Q: The target is a DUF2783 domain-containing protein from Gammaproteobacteria.

Target sequence: MSDLKQTLNCQDPDHIYTRLIDLHRVDDVERSLRINARLILLLANHIGDTRVLEQAFDIADAMERQGEQVNA

Starting minibinder: MSENEIAVQIRLMKGLQPIAVKIIKESKSKKLLNTLKRHLKRVEKGVKDYDSDAAKIYKKQIKDQKKILKELEKELDQ

Backbone model:
Amino acid sequence: MSDLKQTLNCQDPDHIYTRLIDLHRVDDVERSLRINARLILLLANHIGDTRVLEQAFDIADAMERQGEQVNA
Amino acid sequence: MSENEIAVQIRLMKGLQPIAVKIIKESKSKKLLNTLKRHLKRVEKGVKDYDSDAAKIYKKQIKDQKKILKELEKELDQ
Repeated sequence: MSDLKQTLNCQDPDHIYTRLIDLHRVDDVERSLRINARLILLLANHIGDTRVLEQAFDIADAMERQGEQVNA
Repeated sequence: MSENEIAVQIRLMKGLQPIAVKIIKESKSKKLLNTLKRHLKRVEKGVKDYDSDAAKIYKKQIKDQKKILKELEKELDQ
């Protein structure tokens, strides 16, 4: 697999979303950051392909930059 | 729900929302839309217990999110 899939690929996205919000039912931003850091590396290791991972990093960064400009 | 958990959940929603909306539009998933609505309602109920400056900001962000989800629901009902 050579490119990051950017259309719907997850078989059960509502379940994944629900699990994500449940994992973050914590009262400390530091705990939430650690949960996400663990998830990112676990999933990145499973995906394996550096090209795909770099595309995901770039898109996430670009989305944040665009949101900052719009919210100015 | 504590005010700290509200802060976490608002930040999580803000990070996830652009991707989740795209997925809902592509899949036409009313189920996922309803999941987002339930999450927003839970956070809204929690924030009602607070009247701090931060809580006022969260209430505004929740209102903006409700508007986004209402427009998305109209689109799916077409």

A: All structures and outcomes here are predicted rather than measured, and real binding may differ.

Q: Round one changes the binder's Val8 to Gln and Leu16 to Val, both in helix 1. What happens?

A: Predicted affinity is lower. Val8 originally rests against target His24, Val26 and Val29, and Leu16 against target Tyr17 and Leu20. The variant has no reliable placement. Added polarity or a shorter side chain could weaken that packing, but their effects cannot be separated.

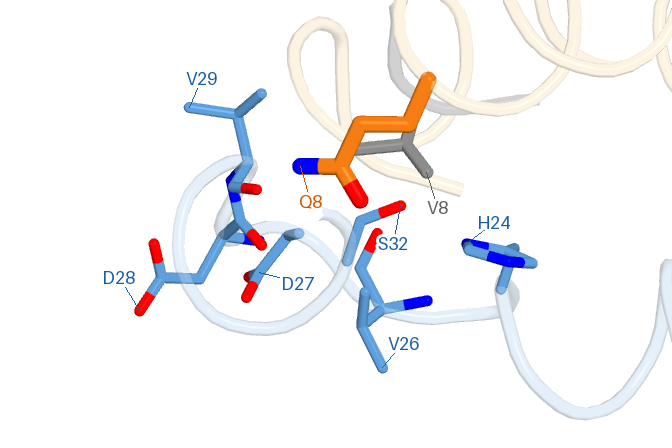
Binder Val8 to Gln near target His24, Val26 and Val29, with the old side chain gray, the new one orange and target residues blue. Throughout, dashed lines are the polar contacts of just the one model drawn; the text counts only contacts that most of the models share.

Q: What about Glu26 to Trp with Lys31 to Arg?

A: This ranks far below the start, where Glu26 in helix 1 touches target Thr7 and Lys31 in helix 2 forms a salt bridge with target Asp14. The new binding geometry is uncertain. Arginine keeps the charge, so the bulky tryptophan is a plausible but unproven cause.

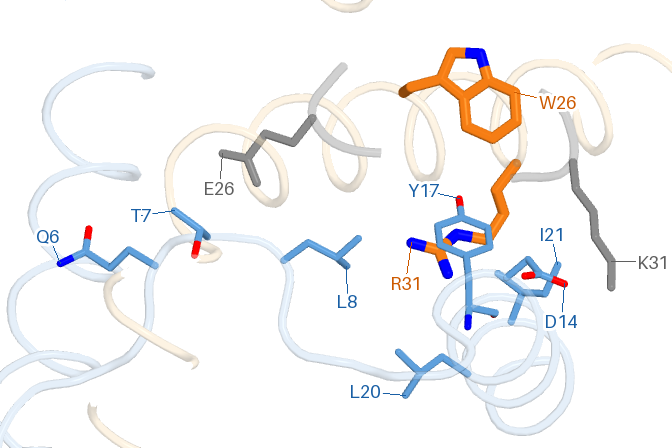
Glu26 to Trp and Lys31 to Arg, overlaid on the earlier pose near target Thr7 and Asp14.

Q: And Glu5 to Val?

A: The calculation disfavors it. Glu5, early in helix 1, lies against the target loop of Arg25, Val26 and Asp27. The variant cannot be placed with confidence, but a short, uncharged side chain may be a poorer neighbor for that arginine.

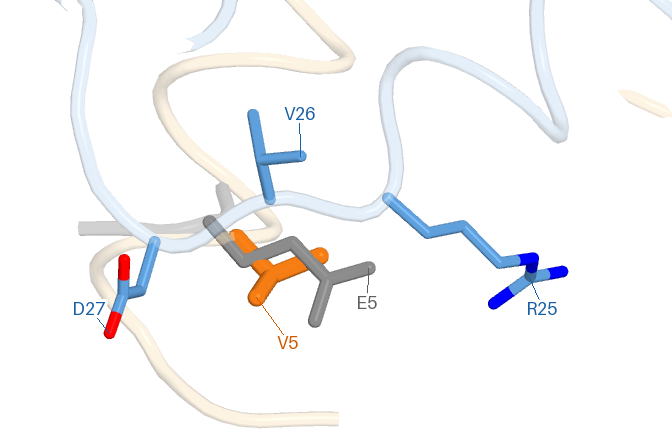
Glu5 to Val beside target Arg25, Val26 and Asp27.

Q: How do Ile19 to Leu and Leu36 to Tyr fare together?

A: They rank about level with the start, which remains the best design so far. In helix 1, Leu19 lacks the steady contact Ile19 has with target Met63. In helix 2, Tyr36 meets target Tyr17 as leucine does, and the ring finds no new partner.

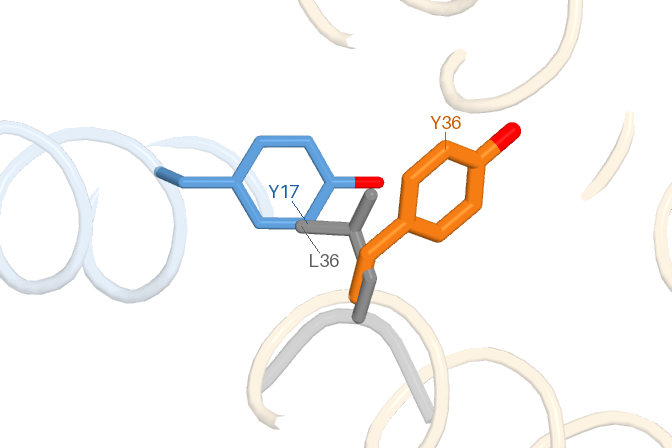
Leu36 to Tyr beside target Tyr17.

Q: What comes of Gln17 to Met with Leu36 to Val?

A: Predicted affinity is essentially unchanged, and neither is kept. Binder position 17, in helix 1, has no lasting target contact with either side chain. The smaller Val36 still reaches target Tyr17, suggesting that position 36 tolerates different sizes.

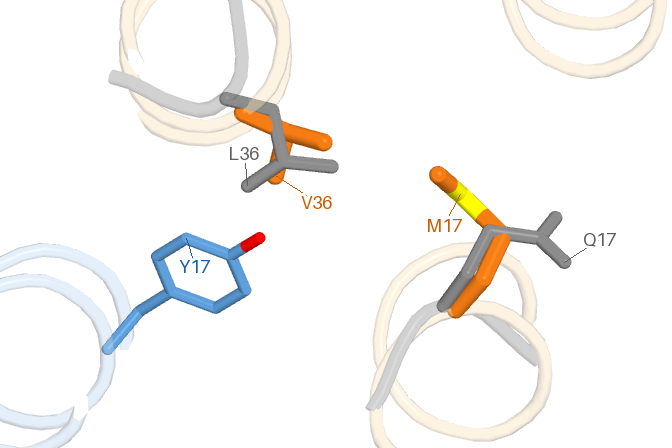
Gln17 to Met and Leu36 to Val, shown with target Tyr17.

Q: Round six changes Leu32 to Phe. How does it rank?

A: It ranks higher and becomes the best design so far. Leu32, in helix 2, contacts target Pro13 and Asp14; phenylalanine keeps both and adds Tyr17, probably because its broad ring covers more of that helix. Elsewhere, binder Asn4 gains a hydrogen bond to the backbone of target Asp27, and binder Lys31 a salt bridge with target Asp12.

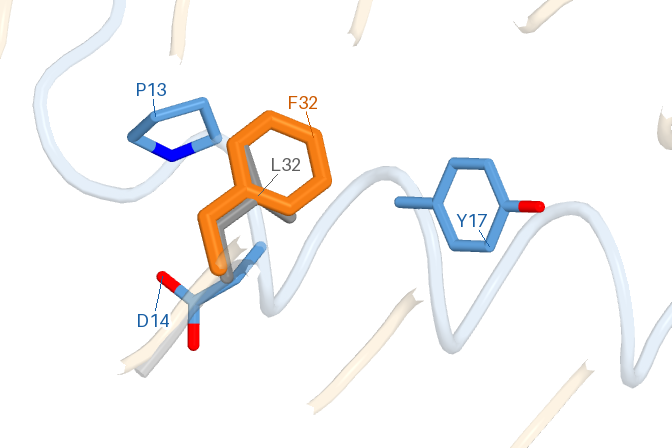
Leu32 to Phe beside target Pro13, Asp14 and Tyr17.

Q: With Phe32 in place, what does Glu5 to His do?

A: It brings a predicted loss. Histidine touches target Arg25 and Val26 just as glutamate does, although binder Pro18 loses its contact with target Met63. Removing a negative charge beside the arginine may be the cost.

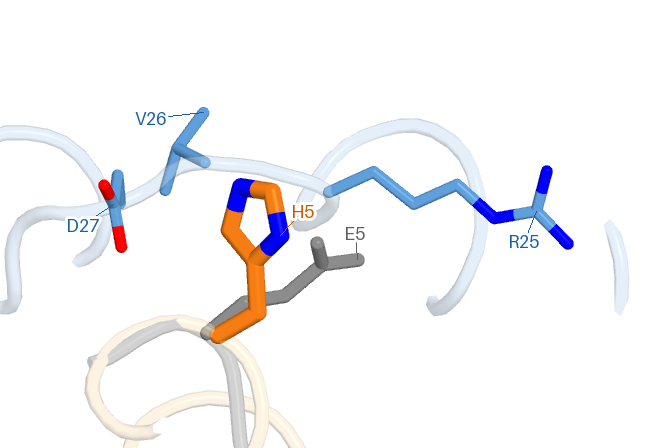
Glu5 to His near target Arg25 and Val26.

Q: And Glu5 to Ile?

A: Predicted affinity is far lower. Glutamate lies against target Arg25 and Val26, whereas the isoleucine variant has no dependable arrangement on the target. Like valine, isoleucine is branched and nonpolar, which seems ill suited to this charged loop.

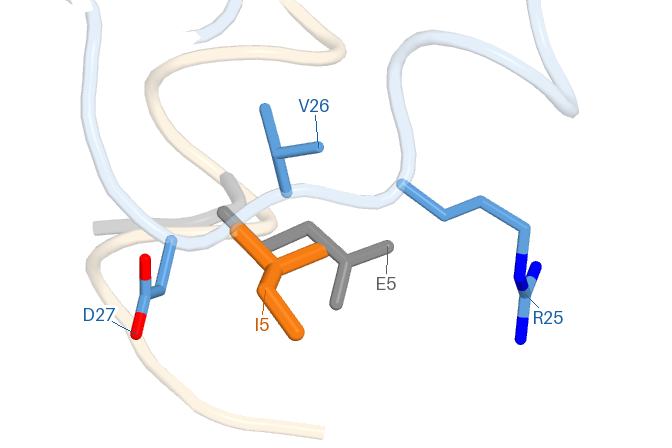
Glu5 to Ile near target Arg25, Val26 and Asp27.

Q: What about Val8 to Ile with Leu36 to Met?

A: The pair is favored by the calculation, and both join Phe32 in the best design so far. Ile8 keeps target Val26 and Val29, leaves His24 and adds Asp27 and Asp28. Met36 stays on target Tyr17, while binder Lys31 loses its bridge to target Asp12. Wider loop coverage by isoleucine may help, but neither replacement is tested alone.

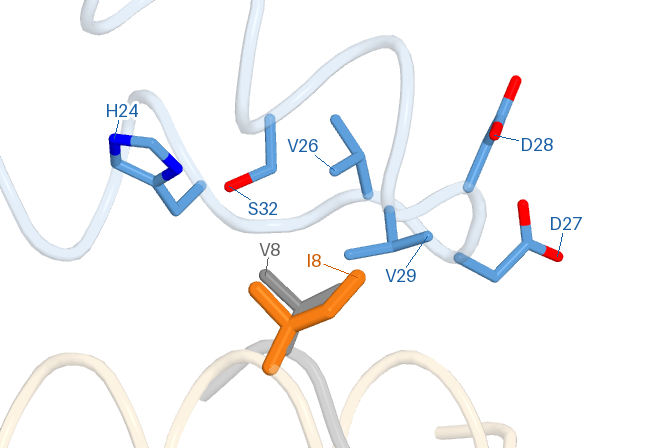
Val8 to Ile among target His24, Val26, Asp27, Asp28 and Val29.

Q: Round ten changes His39 to Asp. What follows?

A: The variant ranks lower. From helix 2, His39 nestles against target Tyr17, Thr18 and Ile21, with a hydrogen bond to Thr18. Aspartate only grazes Tyr17 and Ile21, and binder Thr35 loses contact with target Asp14. A short, charged side chain probably covers this largely nonpolar patch poorly.

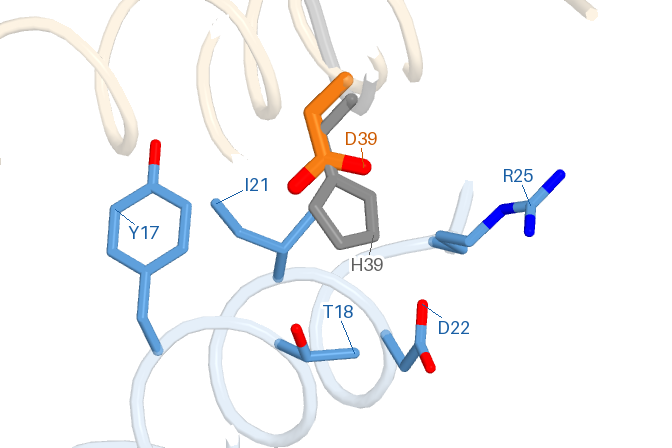
His39 to Asp beside target Tyr17, Thr18 and Ile21.

Q: How does Asp64 to Arg compare?

A: It ranks about the same and is not kept. Neither side chain at this helix 3 position engages the target consistently, which likely explains why reversing the charge matters little.

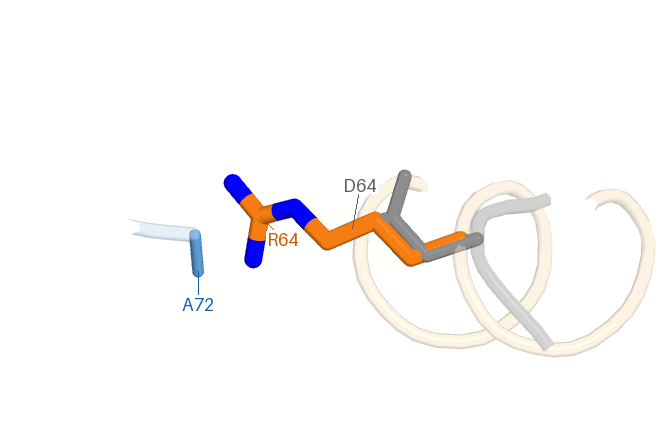
Asp64 to Arg, shown with target Ala72.

Q: What happens with Ile23 to Trp?

A: There is a large predicted gain, and Trp23 enters the best design so far. Ile23, in helix 1, touches only target Pro13. Tryptophan retains that contact and extends to Leu8 and Cys10 in a target loop, so its wide ring plausibly buries surface that isoleucine cannot reach.

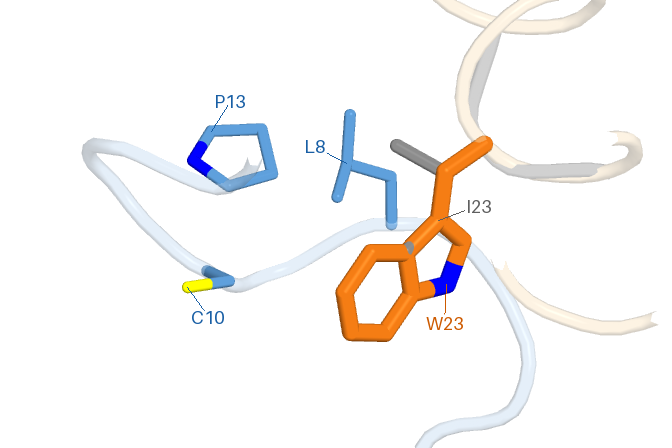
Ile23 to Trp beside target Leu8, Cys10 and Pro13.

Q: And Arg42 to Glu?

A: The ranking hardly moves, so Arg42 stays. In helix 2 it sits against target Arg25, putting like charges together, while glutamate forms a salt bridge there. The contacts do not explain why that brings no advantage.

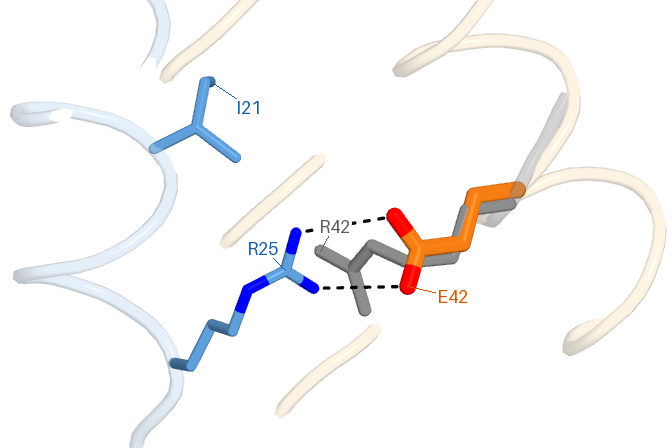
Arg42 to Glu near target Ile21 and Arg25.

Q: What do Ser27 to Ile and Phe32 to Lys do together?

A: They are strongly disfavored by the calculation. Ser27, late in helix 1, only brushes target Leu8, while Phe32 covers target Pro13, Asp14 and Tyr17. No trustworthy complex emerges for the variant. Trading the ring for a flexible, charged chain could be responsible, though Ile27 may contribute.

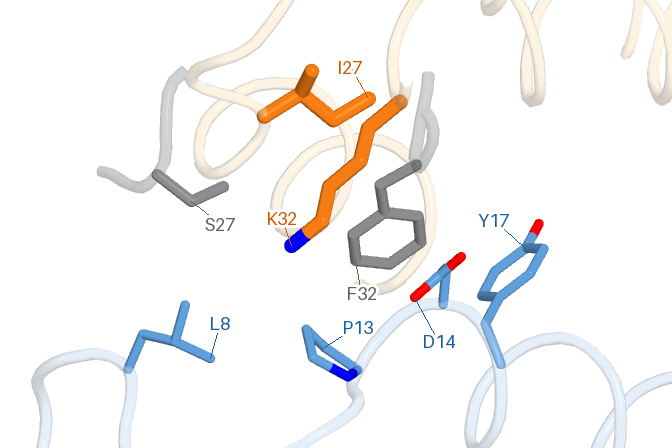
Ser27 to Ile and Phe32 to Lys, overlaid on the earlier pose near target Leu8, Pro13, Asp14 and Tyr17.

Q: How about Glu5 to Gln with Phe32 to Leu?

A: Predicted affinity is lower. In the best design so far, Glu5 forms a salt bridge with target Arg25. Glutamine hydrogen bonds to that residue's backbone instead, still touching it and Val26. Leu32 meets the same target residues as phenylalanine. The lost charge, the lost ring or both may matter.

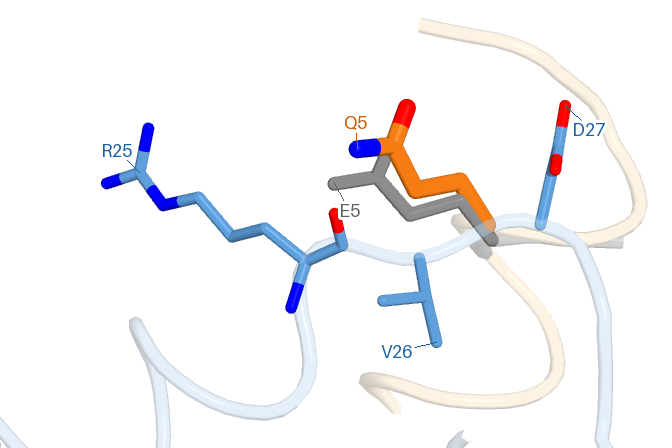
Glu5 to Gln beside target Arg25 and Val26.

Q: And Glu26 to Tyr?

A: It ranks far lower. Glu26 rests on target Thr7 and hydrogen bonds to the backbone of target Leu8; with tyrosine, the binder's placement is unresolved. Together with the earlier Trp26 variant, this suggests that a bulky ring fits poorly where glutamate meets the backbone.

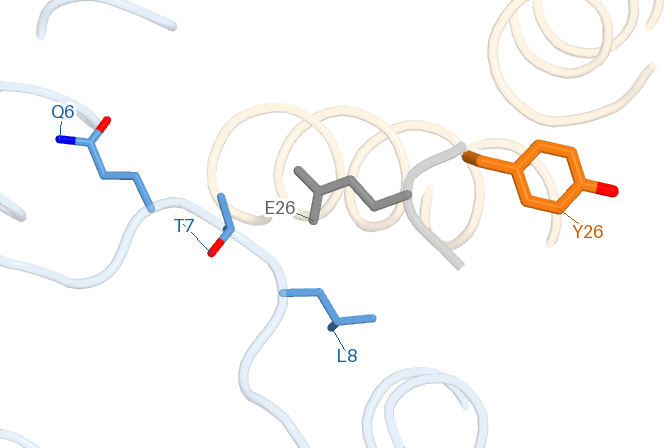
Glu26 to Tyr, overlaid on the earlier pose near target Gln6, Thr7 and Leu8.

Q: Which design is best overall?

A: The one combining Val8 to Ile, Ile23 to Trp, Leu32 to Phe and Leu36 to Met. It ranks far above the start, with a confidently predicted interface.

Its sequence: MSENEIAIQIRLMKGLQPIAVKWIKESKSKKFLNTMKRHLKRVEKGVKDYDSDAAKIYKKQIKDQKKILKELEKELDQ

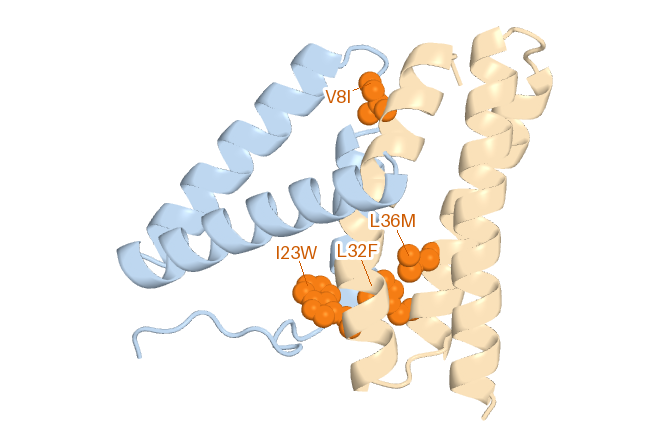
The whole final complex, with the target pale blue, the binder pale orange and side chains that differ from the start as orange spheres.

Q: What does this target want from a binder?

A: The predictions favor aromatic side chains at two binder positions around target Pro13: Trp23, reaching target Leu8 and Cys10, and Phe32, lying against target Tyr17. Each brings a predicted gain as a single replacement. Nonpolar Ile8, by target Val26 and Val29, and Met36, on target Tyr17, are favored as a pair, though position 36 appears permissive.

They also favor keeping three polar binder residues: Glu5 beside target Arg25, Glu26 at the backbone of target Leu8, and His39 at target Thr18. The calculation argues against uncharged replacements at 5, bulky rings at 26 and aspartate at 39. Gln8, Val16, Ile27 and Lys32 are suspect only as members of pairs, and reversing the charge at 42 or 64 offers no predicted benefit.